A methionine on a surface loop, oily among polar and acidic neighbours, is the most distinctive residue of this site on a RidA family protein from an Actinomycetota bacterium. Beside the loop lies a short helix bearing alanines, an arginine and a leucine. The binder is an 83-residue miniprotein. All structures and binding changes here are computed predictions, with nothing measured at the bench.

Target sequence: MTDGTNQDVATPLAQYAPYRRAGDLVFFAGIIAADVALGRVINGYADLPAAARLAAGQTGEMSTDEKEGPIAAQSWYVLDALRRTVASAGGTLDDLVNVTQFFTDLRDYPVYARIRSQFFTTPPASTCVGVVELLPNHLTLLEVQAVAYIPLASSGRPVNN

Starting binder: SDADAPERVVVFVNRDPDDPDRAVVTFAVVRITPSGVEVLEESAPIRLSRSDDPRRALAEASRRSGISADDIFDRAMAILRRR

Co-folded model of the target and the binder:
Amino acid sequence: MTDGTNQDVATPLAQYAPYRRAGDLVFFAGIIAADVALGRVINGYADLPAAARLAAGQTGEMSTDEKEGPIAAQSWYVLDALRRTVASAGGTLDDLVNVTQFFTDLRDYPVYARIRSQFFTTPPASTCVGVVELLPNHLTLLEVQAVAYIPLASSGRPVNN
Amino acid sequence: SDADAPERVVVFVNRDPDDPDRAVVTFAVVRITPSGVEVLEESAPIRLSRSDDPRRALAEASRRSGISADDIFDRAMAILRRR
Repeated sequence: MTDGTNQDVATPLAQYAPYRRAGDLVFFAGIIAADVALGRVINGYADLPAAARLAAGQTGEMSTDEKEGPIAAQSWYVLDALRRTVASAGGTLDDLVNVTQFFTDLRDYPVYARIRSQFFTTPPASTCVGVVELLPNHLTLLEVQAVAYIPLASSGRPVNN
Repeated sequence: SDADAPERVVVFVNRDPDDPDRAVVTFAVVRITPSGVEVLEESAPIRLSRSDDPRRALAEASRRSGISADDIFDRAMAILRRR
């Protein structure tokens, strides 16, 4: 139920549109795991609520950070934010046609891929690249940029999603 | 929801994202159902350093989870040693 806040759309750190439509294609701004309430980038499992931690792999009776904690937490956060942002544009993750995934260390890819499999059932065309640094600072390990195909005739303005 | 599924307690032991020399312990009461995991309760975070007394700091987490406070504390300190 809507409560007057835009909780379905990832909040950008800078002033830019979360997405722009060009015909039937929707281009999403790059998404990082920056959290407005925390005022910083997600930096480990402790930055996630319990439900998200369980989804991100902390499932035992006693679960701990592993060396993969920050990238796993950011991966879940980014993909959940992407899902919500695509929904605000009238689509689902199945409508993604292309994703570009930027890492500051490509050795993080296997952890990201494991978490991504929980979100993507229809695989989009995909690129993963290593870059020197991502905004706003060294805590950012991952950024995801996406394009969806959401035809205006079939997108409808959803009233019940 | 599947209100008949048994509750269980999961303990999270993590490095403090704001202070690499501290650990954070939380616990959650959850119900695992075919449709997913329902979180019924989530504790406030308990921030720990080596100087804390586990039996005082982790009394409730230990009581709720059935895991000894010493075991939770040992896990937390092990995380800090891995840097």

In the starting model, the binder's first strand pairs backbone to backbone with the target loop at Glu61, Ser63 and Asp65. The binder's second helix helps cover target Met62, while its sheet lies against the target helix from Ala50 to Leu54. Each step mutates the reference, meaning the best design so far, and is compared with it.

Step 1 is Pro17His, in the loop after the binder's first strand, where the proline rests against target Asn43, Ala46 and Asp47. Predicted affinity for the target decreases sharply. The variant has no reliable docked position, so its contacts cannot be read. Proline may both stiffen the loop and fit a space too tight for histidine. Pro17 stays.

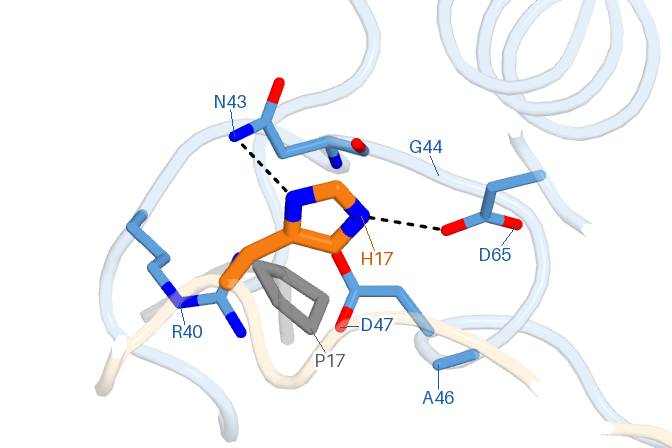
Pro17His near target Asn43, Ala46 and Asp47, with the old side chain in gray, the new one in orange and target residues in blue. The close-ups each come from a single predicted structure, whose polar contacts are dashed; the discussion ignores those that don't recur across predictions.

Step 2 is Glu42Asp, on the third strand. The glutamate lies against target Pro49 and Ala50 and hydrogen bonds to the Ala50 backbone. Modelled in complex, the variant is seemingly a stronger binder. Asp42 keeps only the Ala50 packing but adds a salt bridge to target Arg53, and binder Val24 replaces Asn14 against target Ala46. Pairing an acid with the arginine plausibly explains the gain. This becomes the reference.

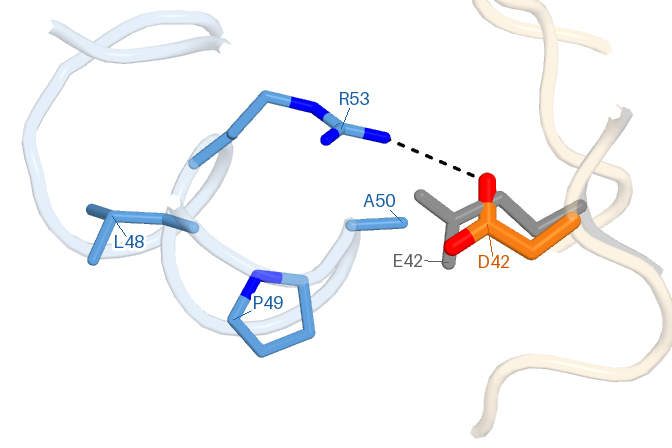
Glu42Asp beside target Pro49, Ala50 and Arg53.

Step 3 is Phe12Trp/Asn14Asp/Asp42Glu. On the first strand, Phe12 sits among target Ala50, Arg53, Leu54 and Gln58, and Asn14 hydrogen bonds to Gln58; Asp42 holds the bridge to Arg53. With these mutations, predicted binding improves. Trp12 keeps the packing and adds a hydrogen bond to the Gln58 backbone, something an indole can donate and a phenyl ring cannot. Asp14 takes over the Arg53 bridge and touches target Ala46 and Asp65, despite sharing the latter's charge. Glu42 simply contacts Ala50. No single mutation can be credited, and all three carry forward.

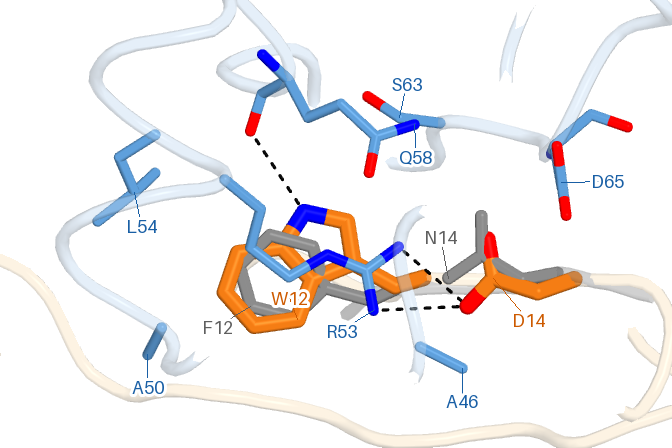
Phe12Trp and Asn14Asp with target Ala46, Arg53, Leu54, Gln58 and Asp65.

Step 4 is Ile72Arg, in the second helix, where the isoleucine grazes target Met62. The variant's computed affinity is far lower than the reference's. The model cannot place it with confidence. A charged side chain probably suits neither the methionine's surroundings nor the binder's own packing. The mutation is dropped.

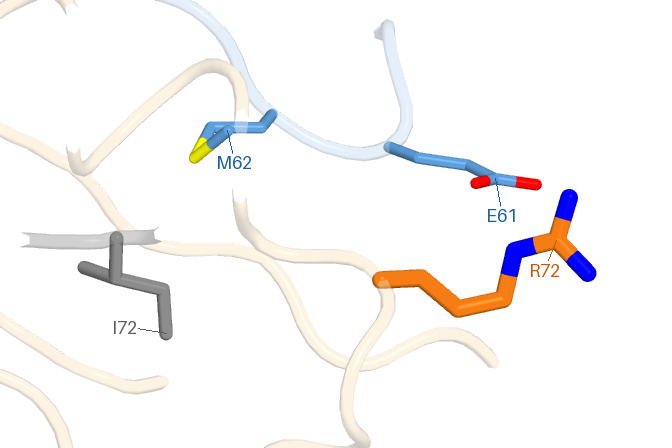
Ile72Arg near target Glu61 and Met62, with the variant laid onto the earlier design's pose.

Step 5 is Arg75Phe, one helical turn along, where the arginine lies across target Met62 and Thr64. The prediction is that this greatly weakens binding. Phe75 touches the same residues, binder Val13 gains a backbone hydrogen bond to Thr64, and Asp14 leaves target Ala46. These small shifts hardly explain the loss, though arginine's charge and flexibility may matter beside an acidic loop. Arg75 stays.

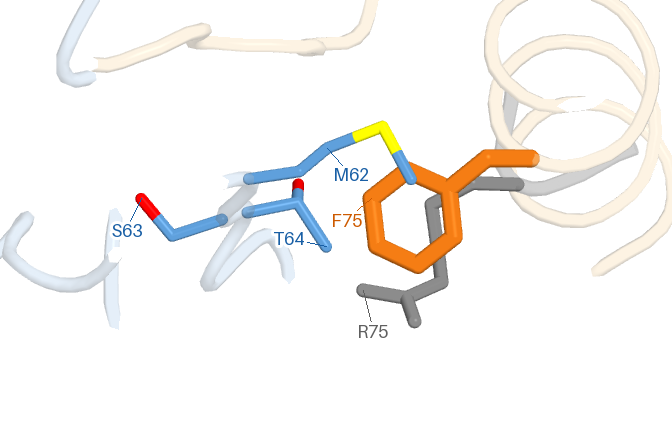
Arg75Phe against target Met62, Ser63 and Thr64.

Step 6 is Val30Ile, on the second strand, where the valine only just reaches target Leu54. Predicted affinity is essentially maintained. The longer isoleucine does settle against Leu54, but the extra contact at the margin of the site apparently adds little. The reference keeps valine.

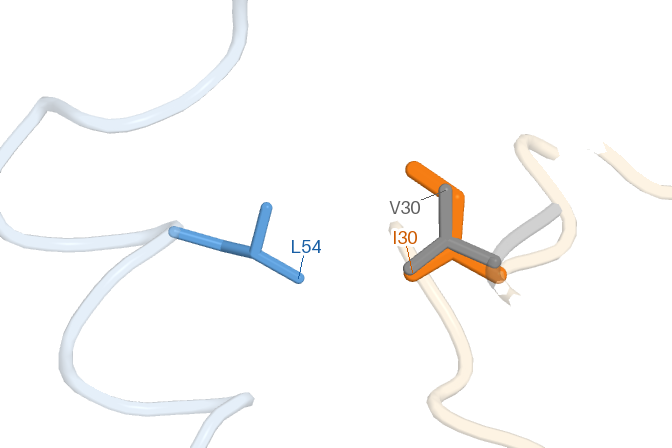
Val30Ile next to target Leu54.

Step 7 is Val10Asn/Val13Ala/Arg82Gln. On the first strand, Val10 brushes target Gly60 and Glu61, and Val13 presses on Met62 while pairing with the Ser63 and Asp65 backbone. Near the binder's C-terminus, Arg82 forms a salt bridge with target Glu66. In the model, this variant is a much weaker binder. Asn10 hydrogen bonds to the backbone of target Thr59 and Gly60, Ala13 keeps the pairing but loses Met62, and Gln82 makes no lasting contact. Either loss could be responsible, as could alanine's poorer fit to a strand. None is kept.

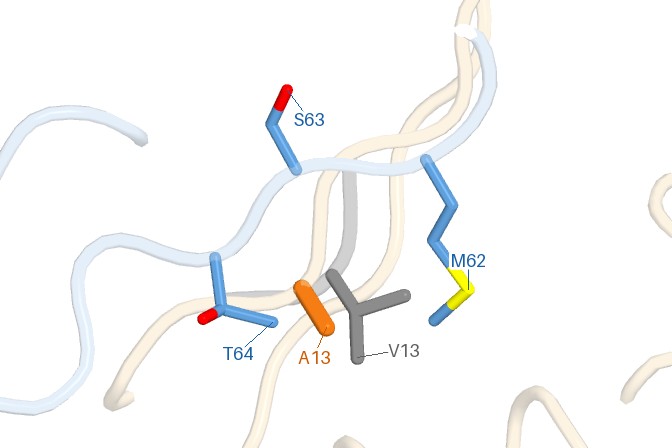
Val13Ala alongside target Met62, Ser63 and Thr64.

Step 8 is Arg15Gln/Arg75Lys/Arg82Tyr. Arg15, ending the first strand, skims target Asp65; Arg75 covers Met62 and Thr64; Arg82 pairs with Glu66. If these mutations were made, modelled binding would probably be severely compromised. No dependable complex emerges. Removing positive charge opposite an acidic loop is a plausible cause, but the three effects cannot be separated. The reference stands.

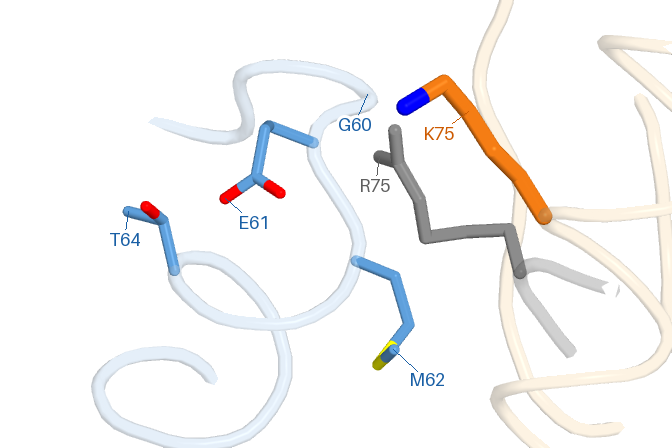
Arg75Lys near target Glu61, Met62 and Thr64.

Step 9 is Asp18Ala, in the loop beside Pro17, where the aspartate forms a salt bridge with target Arg40. The variant's predicted affinity is higher than the reference's. Ala18 makes only glancing contact with Arg40, so the contacts do not explain the gain. An exposed salt bridge can be worth little, and alanine may ease the loop's shape or reduce repulsion from target Asp47. This is the new reference.

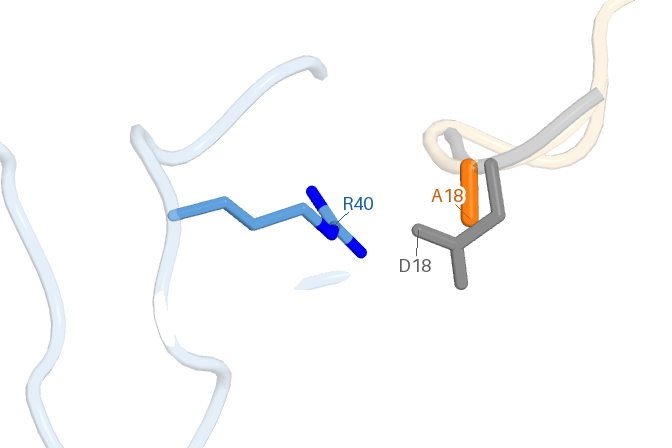
Asp18Ala opposite target Arg40.

Step 10 is Ile67Lys, in the loop before the second helix, where the isoleucine leans on target Met62. The expectation from the model is that this weakens binding. Lys67 holds no persistent contact with the target, even with Glu61 nearby. The likely cost is part of the hydrophobic cover over the methionine. Ile67 stays.

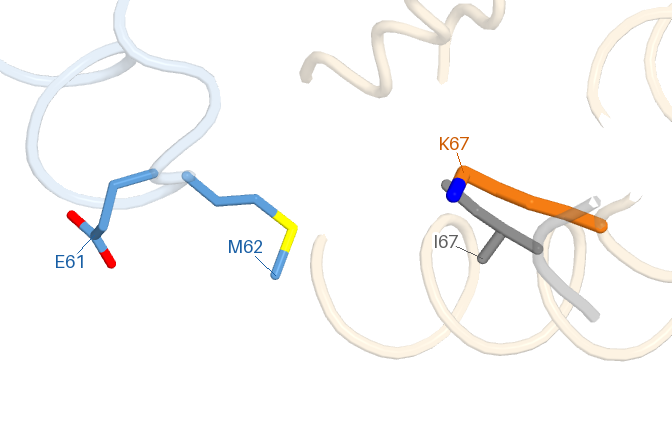
Ile67Lys near target Glu61 and Met62.

Step 11 is Val30Ile again, now alongside Ala18, with the valine still at the fringe of target Leu54. Computed affinity holds about level. This time isoleucine also merely grazes the leucine, which fits a peripheral position where either side chain serves. Valine is retained.

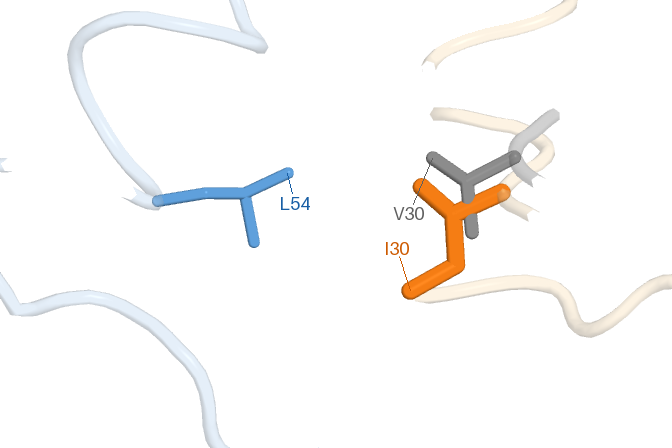
Val30Ile and target Leu54.

Step 12 is Arg56Glu, in the first helix, where the arginine has no regular contact with the target. Modelled in complex, the variant is seemingly no different as a binder. Glu56 also stays clear of the target, so the charge reversal is probably too remote to matter. It is not adopted.

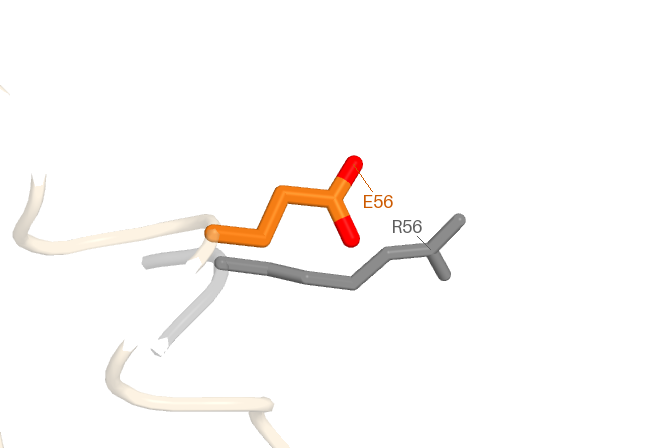
Arg56Glu, with no target residue close enough to be drawn.

Step 13 is Pro17Ile. In the current reference, the proline nestles against target Asn43, Ala46 and Asp47, with a backbone hydrogen bond to Asn43. With this mutation, predicted binding is badly compromised. Ile17 gives up those contacts and meets target Arg40 instead. Binder Arg8 and Val30 pick up contacts, but Asp14 loses target Gln58, Thr26 loses Arg53, and Glu42 loses Pro49. Since both a polar ring and a branched hydrophobe fare poorly here, proline's compact, rigid shape is probably what counts. It stays.

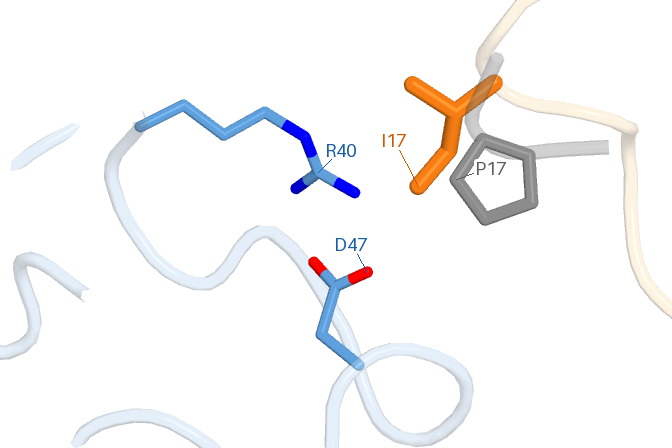
Pro17Ile with target Arg40 and Asp47, the old binder laid onto the new pose.

Step 14 is Arg15His. The arginine now forms a salt bridge with target Glu66. Seemingly, the variant's modelled affinity is lower than the reference's. His15 packs and hydrogen bonds at target Asp65, and the first strand gains further contacts, but the Glu66 bridge goes. Binder Thr26 also parts from target Arg53, and Glu42 from Pro49. A shorter, mostly neutral side chain likely serves this acidic patch less well. Arg15 is kept.

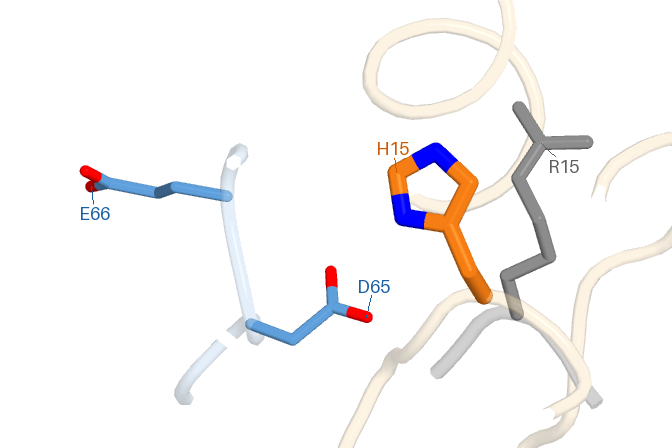
Arg15His beside target Asp65 and Glu66.

Step 15 is Asp14Leu/Glu42Val/Asp71Ile. Asp14 touches target Ala46, bridges to Arg53 and hydrogen bonds to Gln58. Glu42 lies on target Pro49 and Ala50, bonding to the latter's backbone, and Asp71 in the second helix brushes Met62. The prediction is that binding weakens drastically. The variant finds no convincing position on the target. Hydrophobic replacements cannot supply the polar bonds of Asp14 and Glu42, a likely reason, although no mutation is isolated. All are discarded.

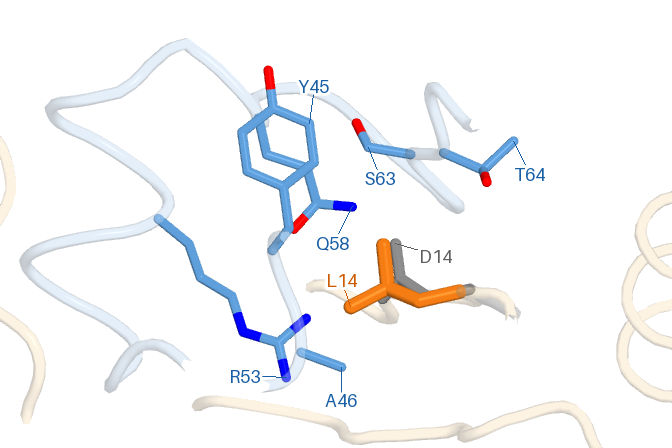
Asp14Leu near target Ala46, Arg53 and Gln58, with the variant laid onto the earlier design's pose.

Step 16 is Ala18Asp/Val30Ile/Ile79Leu. Ala18 and Val30 lightly touch target Arg40 and Leu54 respectively, and Ile79 in the second helix rests on target Glu66. Predicted affinity decreases. Asp18 restores the Arg40 salt bridge, while Ile30 and Leu79 repeat their predecessors' contacts. Undoing step 9 could account for the drop, given that Val30Ile alone is neutral, but Leu79 may contribute. The reference is unchanged.

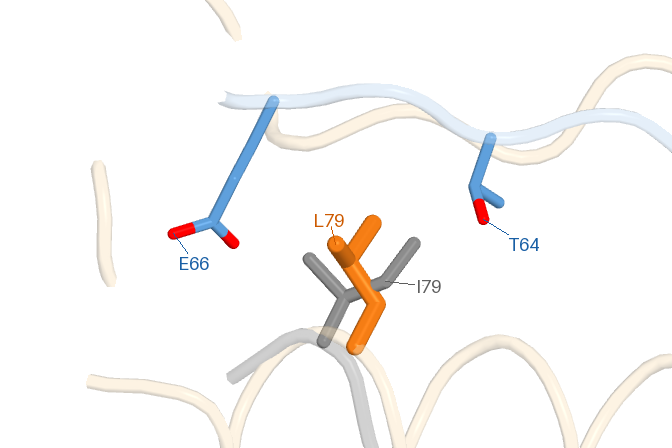
Ile79Leu beside target Thr64 and Glu66.

Step 17 is Trp12Phe/Arg75Asn/Ile79Met. Trp12 contacts target Ala50, Arg53, Leu54, Gln58 and Ser63 and hydrogen bonds to the Gln58 backbone. Arg75 now bonds to the target Met62 backbone, and Ile79 rests on Glu66. In the modelled complex, the variant is a far weaker binder. Phe12 loses the hydrogen bond and Ser63, Asn75 touches Met62 without bonding, and Met79 only skims Thr64 and Glu66. The lost hydrogen bonds may matter, but the blame cannot be divided. None carries forward.

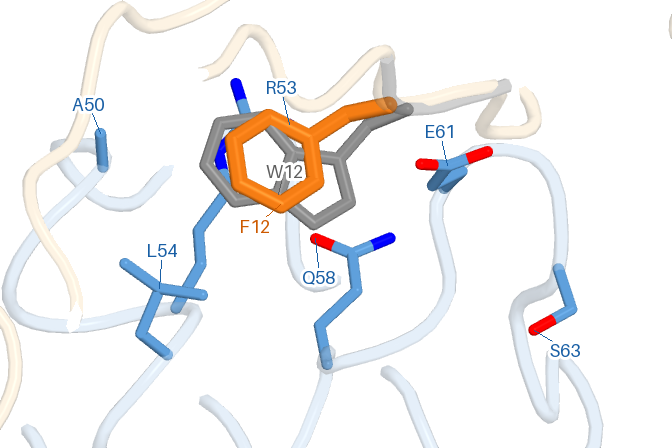
Trp12Phe among target Ala50, Arg53, Leu54, Gln58 and Ser63.

Step 18 is Glu42Tyr. The glutamate again lies on target Pro49 and Ala50, hydrogen bonded to the Ala50 backbone. If this mutation were made, predicted binding would be heavily compromised. Tyr42 keeps Ala50 and hydrogen bonds to target Arg53, but loses Pro49 and the backbone bond. Aspartate does well in step 2 without those contacts, so the missing negative charge or the ring's bulk is the likelier cause. Glu42 stays.

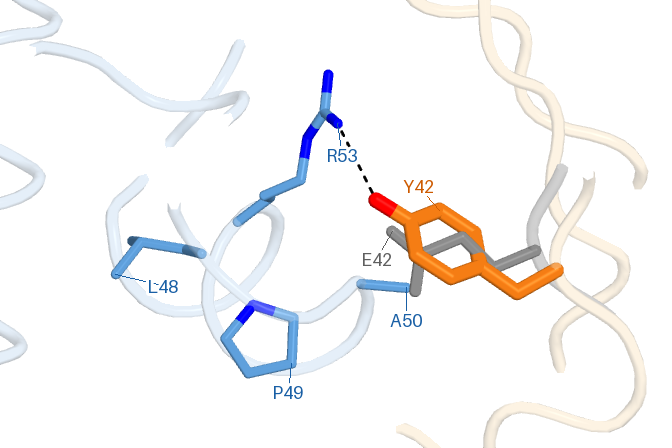
Glu42Tyr with target Pro49, Ala50 and Arg53.

The best design overall is the reference from step 9, which differs from the start by Phe12Trp/Asn14Asp/Asp18Ala. It is predicted to bind far better than the starting design, with a confidently modelled interface.

Final binder: SDADAPERVVVWVDRDPADPDRAVVTFAVVRITPSGVEVLEESAPIRLSRSDDPRRALAEASRRSGISADDIFDRAMAILRRR

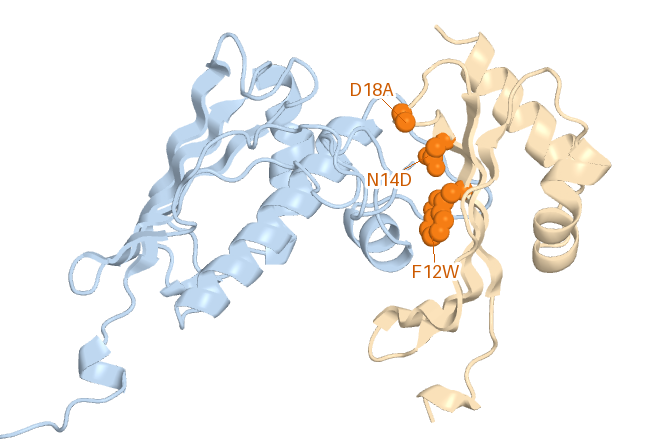
The whole final complex, with the target in pale blue, the binder in pale orange and the side chains that differ from the start as orange spheres.

For this target, the predictions favor a binder strand paired with the backbone around target Ser63, and hydrophobic cover over target Met62 from binder Val11, Val13, Ile67 and Ile72. Against the target helix, they favor Trp12 reaching the Gln58 backbone and Asp14 pairing with Arg53, though these two are supported only in combination with other mutations. Binder Thr26 also bonds to Arg53, with Val37 and Val39 packing along the helix. Position 42 appears to need an acid near target Ala50 and Arg53. Arginine is preferred at binder positions 15 and 75, facing the acidic loop, and the binder's loop does best with Pro17 followed by alanine.

The predictions argue against positive charges at binder positions 67 and 72, aromatic rings at 42 and 75, larger residues in place of Pro17, and an aspartate at 18, even though it pairs with target Arg40. The substitutions tried at positions 30 and 56 make little predicted difference.